User: The target is a DUF883 domain-containing protein from unclassified Betaproteobacteria, possibly just one domain: MNPDAGRRALDASDDLVDSLRLAHSAVQRIENELYGAVLKDADNVSQSLHRVRQSAEQLRAEVEQFVREAHSSTSRPTDLHGSGTRPAH
The starting minibinder is: SDKDKDKDKDKDSLKALLALLSALASTLSRVRKAVSRLSYELRELARLNGSGGRSLNRFFRVANTAGEVVKMIRKFLKKVFKKIRPRDQ
Where do they meet?

Model: The binder's two helices lie along the target's helices. Helix 1 runs from around target L34 to A5, and helix 2 from target F66 to V38. The site is largely nonpolar, bordered by charged residues such as R8, D15, D41 and E62. Every structure and binding label here comes from computed predictions, not measurements.

User: With the starting binder as the template, how do the mutations R37F, L38I and F76Y affect binding strength?

Model: Predicted strength falls sharply, and the complex cannot be modelled reliably. Binder R37 had a salt bridge with target D15, L38 touched target L16 and L59, and F76 lay against target I30, L34 and V45. Losing the charge or bringing a hydroxyl into that greasy patch could each hurt.

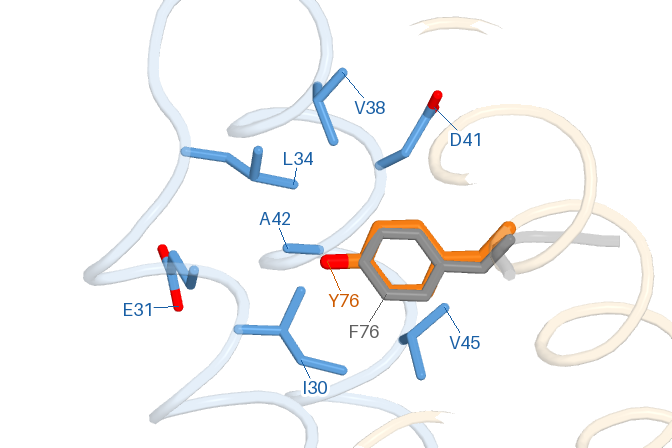
F76Y near target I30, L34 and V45, with the old side chain gray, the new one orange and target residues blue. These views use one predicted model apiece and draw its polar contacts as dashes; the description keeps to bonds found in a majority of the models.

User: Does the L21V, L24F, L45E variant bind more tightly or more loosely than the template?

Model: Far more loosely, by prediction, with no dependable placement. Binder L21 and L24 shared target I30, while L45 met target A5 and F66. A ring at 24 may crowd the interface, and glutamate seems ill suited to a nonpolar patch.

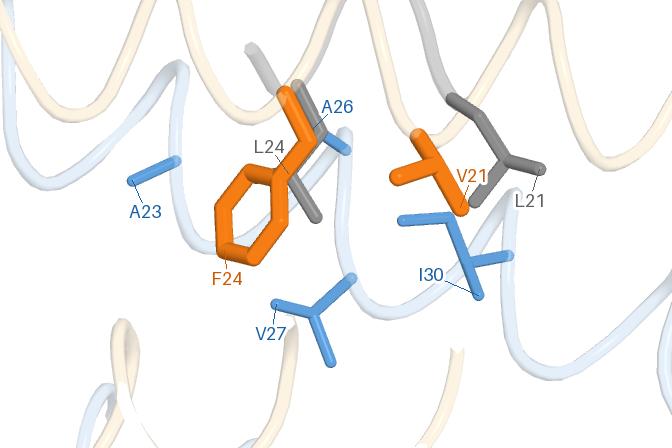
L24F and L21V beside target A23, A26, V27 and I30.

User: R37M, N49V and K79Y: keep or toss?

Model: Toss; predicted binding worsens. Binder V49 adds target A70 to its F66 contact, but M37 and Y79 give up salt bridges to target D15 and D41. Those losses plausibly outweigh the gain.

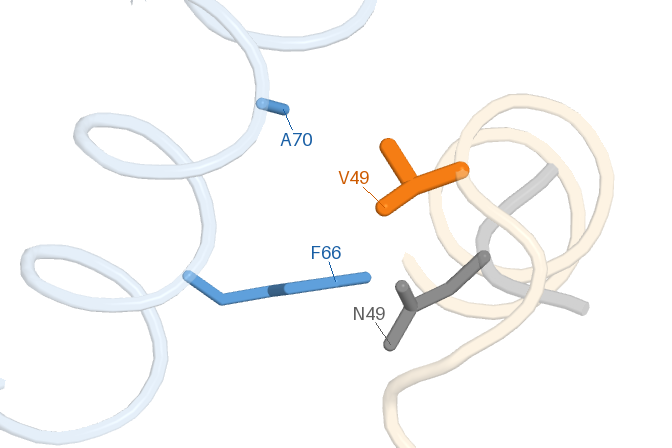
N49V near target F66 and A70, with the old binder overlaid on the new pose.

User: Tell me what T27I, L45F and V69T do to affinity.

Model: They raise predicted affinity, and this variant becomes the template. Binder F45 retains target A5 and F66 and adds G6 and V67, suggesting that a ring fills this spot better. I27 keeps target L22 and A23, while T69 loses target V52. The gain belongs to the mutations as a set.

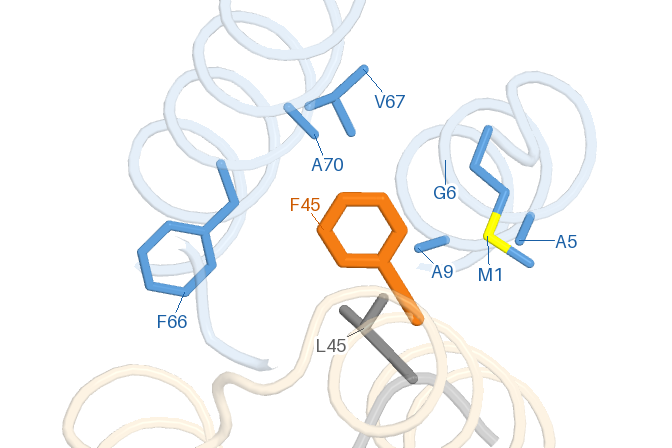
L45F among target A5, G6, F66 and V67.

User: Do L17F, L38A and G52M make the binder less effective?

Model: No, it is predicted to be more effective, so these carry forward too. Binder F17 adds target E33 to I30 and L34, and M52 reaches target F66 where glycine had no lasting contact. A38 only grazes target A12, but binder L42 now meets target L59. The added nonpolar coverage may explain the gain.

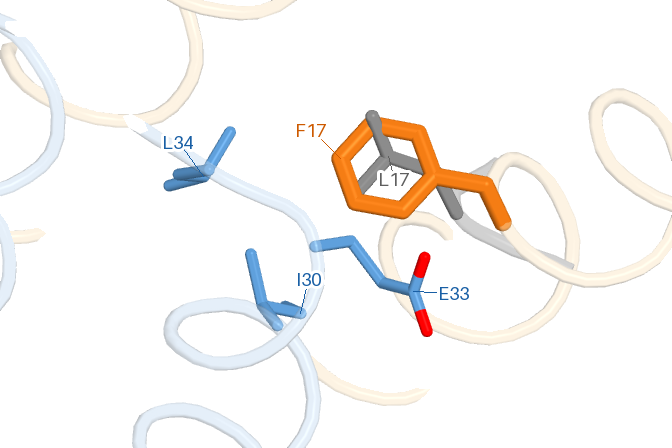
L17F beside target I30, E33 and L34.

User: Does binding survive F17L, M52D and K83F intact?

Model: No, it weakens in the model. Binder L17 loses target I30 and D52 loses target F66, while F83 touches target V38 just as lysine did. Giving up nonpolar contact at both ends is the likely cost.

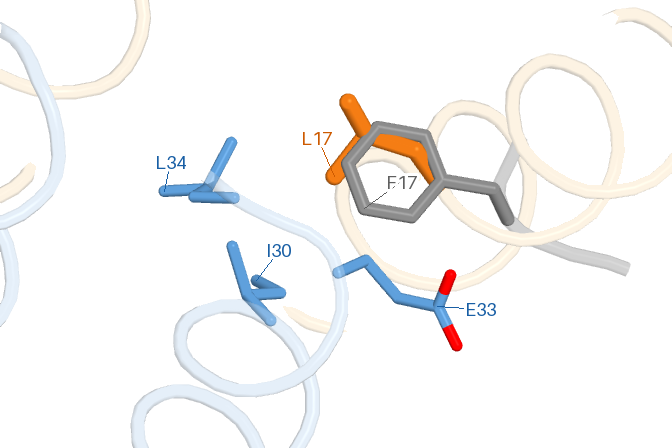
F17L beside target I30, E33 and L34.

User: What is the impact of L21Y, V31A and V35L?

Model: Predicted binding drops steeply, leaving no trustworthy pose. Binder L21 touched target I30, V31 sat against target S19 and L20, and V35 brushed target L16. Resizing these side chains may spoil the fit along helix 1.

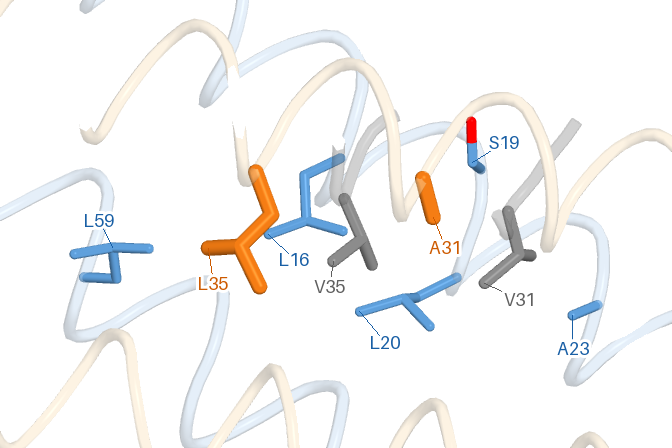
V31A and V35L near target L16, S19 and L20.

User: Is binding tighter or looser with R37F, N49I and M52W?

Model: Looser, the prediction says. Binder I49 and W52 both touch target F66, but F37 keeps only target A12, losing D11 and the D15 salt bridge. A ring seems a poor match for that acidic stretch.

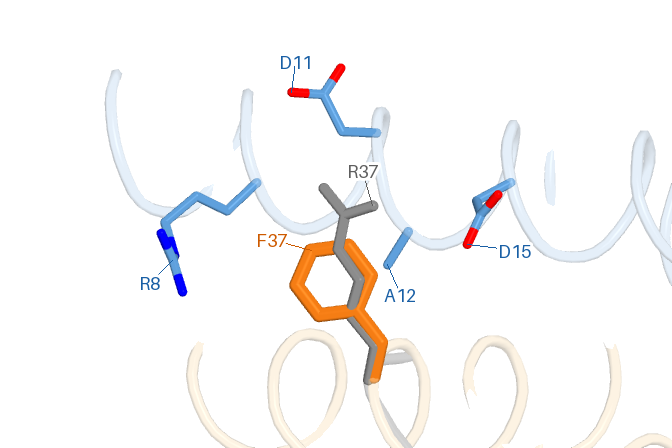
R37F near target D11, A12 and D15.

User: Keep or toss F17Y, S55K and A66V?

Model: Toss; modelled binding is weaker. Binder Y17 keeps phenylalanine's partners, and V66 settles against target L20 and V52. K55 trades a hydrogen bond to target E62 for contact with F66, while binder R58 loses its hydrogen bond to target Q58. The contacts point to no clear culprit.

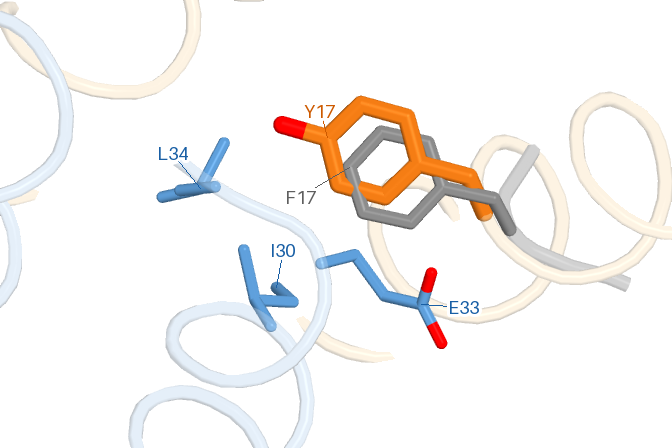
F17Y beside target I30, E33 and L34.

User: What do L24F, A34L and L42V do to affinity?

Model: They lower predicted affinity greatly, and no reliable complex emerges. Binder L24 lay against target A26, V27 and I30, and A34 against target D15 and L16, so larger residues may force the helices apart. Valine at 42 may also fall short of target L59 and V63.

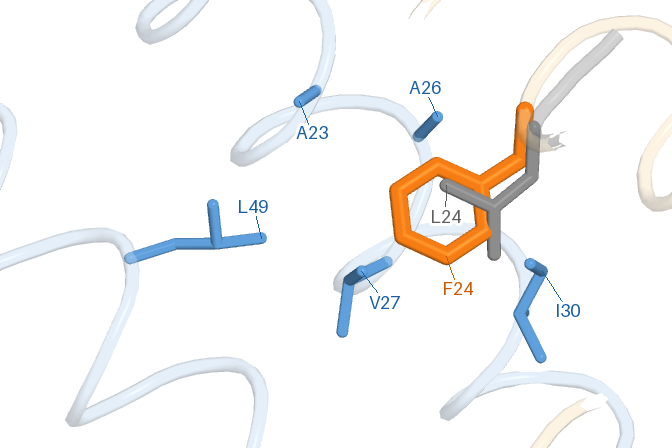
L24F among target A23, A26, V27 and I30.

User: Do F45I, R54N and V62Y leave the binder less effective?

Model: Yes, much less, as modelled. Binder I45 keeps target A9 and F66 but loses M1, A5, G6 and V67. Y62 loses target A56, and N54 gives up a faint contact with target E62. The shrunken patch around 45 is a plausible cause.

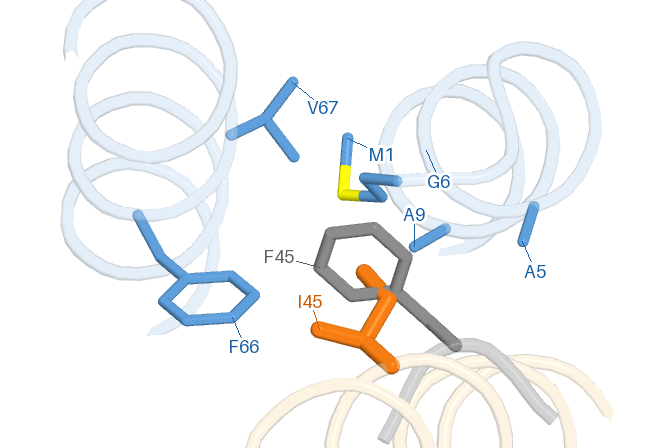
F45I among target A5, A9, F66 and V67.

User: Does binding come through L20G, V31A and L42M intact?

Model: No, it is expected to weaken. Binder G20 loses target R29 and only skims I30, A31 loses target L20, and M42 keeps target V63 but not L59. A new hydrogen bond from binder S13 to target E33 apparently cannot offset the thinner packing.

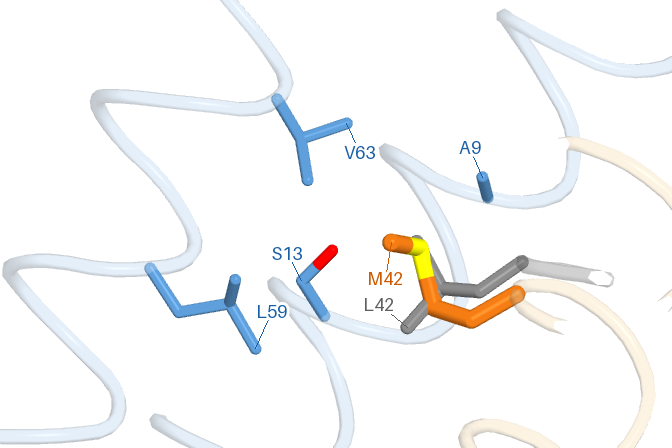
L42M near target L59 and V63.

User: How do S55I, T65S and M72Q change binding strength?

Model: Predicted strength increases, making this the new template. Binder I55 exchanges a hydrogen bond to target E62 for contact with V63 and F66, which should suit its greasy side chain. Q72 swaps methionine's packing for a hydrogen bond to target S48, while S65 loosens contact with target V52. No mutation is tested alone, so credit is shared.

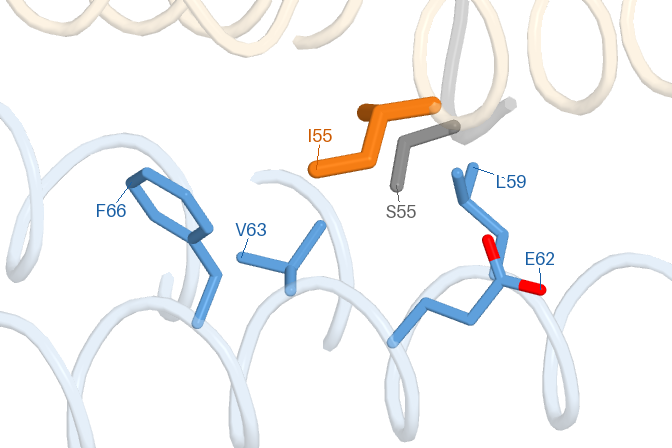
S55I near target E62, V63 and F66.

User: Does the A16L, F17I, R37N variant hold more tightly or more loosely?

Model: More loosely, in the prediction. Binder L16 gains target E33, but I17 loses target I30, and N37 loses target D11 and the D15 salt bridge. Shorter side chains at 17 and 37 probably lack the reach.

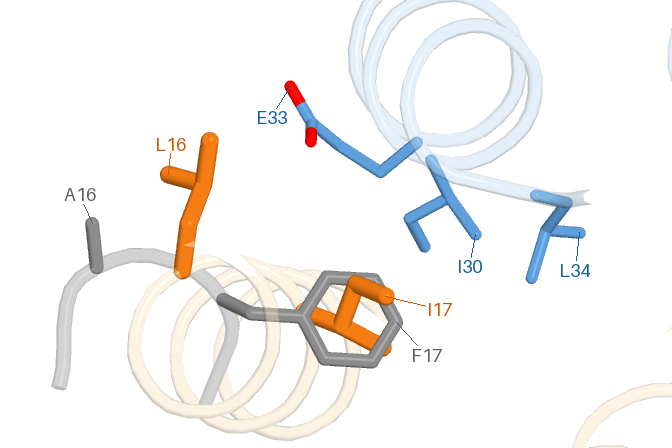
F17I and A16L beside target I30, E33 and L34.

User: K5A, L48K and S51G: keep or toss?

Model: Either; predicted binding is about the same, and the template stays. Binder position 5 has no stable contact either way, and 51 only brushes target F66. K48 gives up target N2 and sits near the like-charged target R8, so this edge appears tolerant.

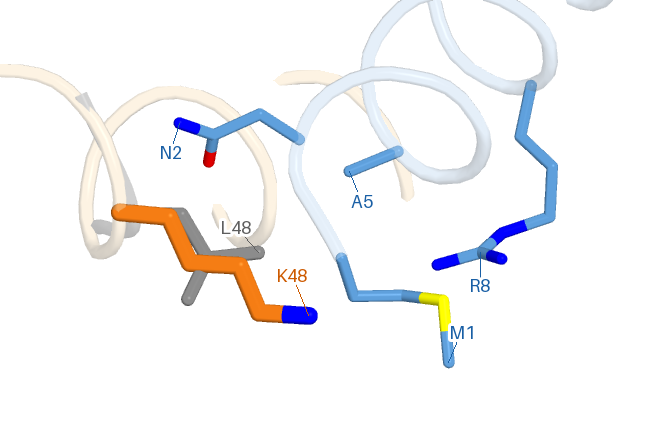
L48K near target N2 and R8.

User: Tell me what happens to affinity with E41H, F45L and V62A.

Model: Computed affinity falls a long way. Binder H41 stays against target R8 but loses the salt bridge, L45 loses target G6 and V67, and A62 loses target A56 and merely grazes S55. Weakening both helices' hold at once may explain the size of the drop.

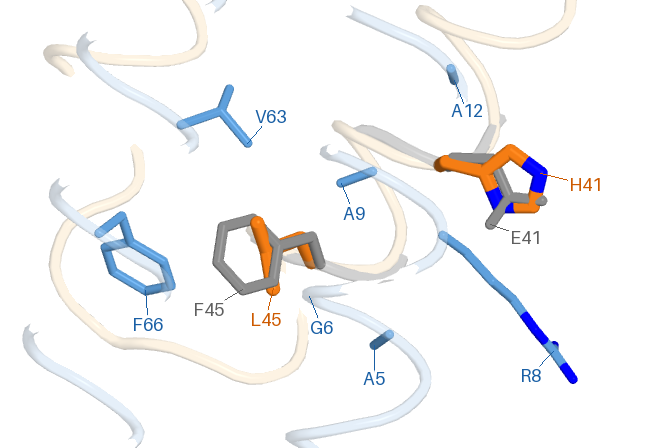
F45L and E41H near target A5, R8, A9 and F66.

User: Is the binder less effective with L20I, L42A and K79R?

Model: Yes, far less by prediction. Binder I20 keeps target R29 and I30, and R79 keeps the salt bridge to target D41. A42, however, loses target L59 and V63, making it the leading suspect.

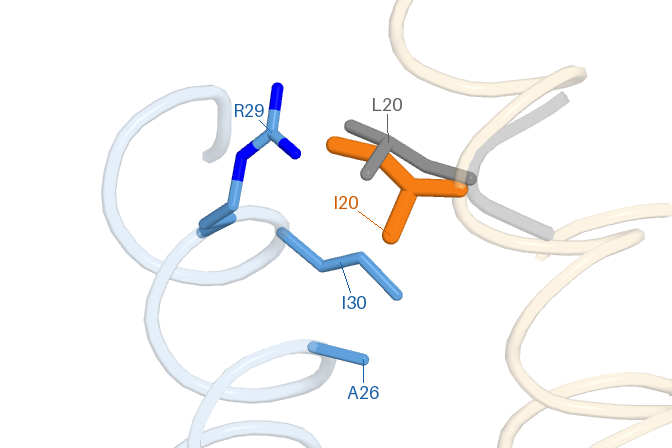
L20I beside target A26, R29 and I30.

User: Which design is best overall?

Model: The template carrying L17F, T27I, L38A, L45F, G52M, S55I, T65S, V69T and M72Q. It is predicted to bind far better than the start, with a confidently modelled interface: SDKDKDKDKDKDSLKAFLALLSALASILSRVRKAVSRASYELREFARLNGSMGRILNRFFRVANSAGETVKQIRKFLKKVFKKIRPRDQ

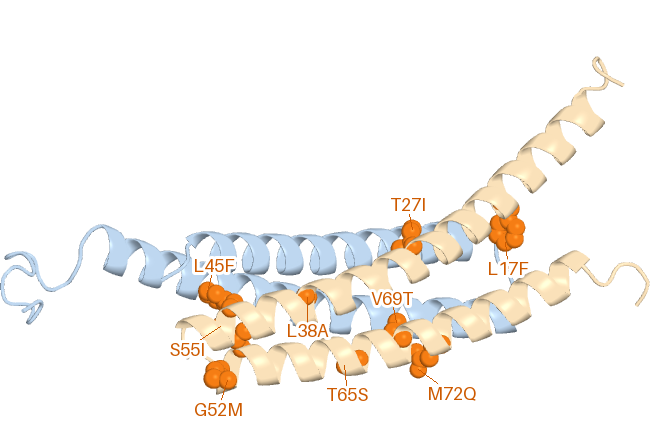
The final complex, with the target pale blue, the binder pale orange and side chains changed from the start as orange spheres.

User: What does this target want from a binder?

Model: The predictions favor nonpolar side chains of the right size along both helices, though grouped mutations make each preference an inference. At one end, binder F45, M52 and I55 gather around target F66, with L42 against target L59 and V63. At the other, binder F17, L20, L21, L24 and F76 surround target I30. Between them, modest residues such as binder V31, A34 and V62 fit best.

Along the borders, the predictions favor complementary polar groups: binder R37 with target D15, binder E41 with target R8, and binder Q72 with target S48. Lysine or arginine at binder 79 can pair with target D41.

They disfavor replacing binder R37 with an uncharged residue, giving up phenylalanine at 17 or 45, enlarging 24 or 34, and shrinking 31 or 42. Every variant making one of those changes is predicted to bind worse than its template.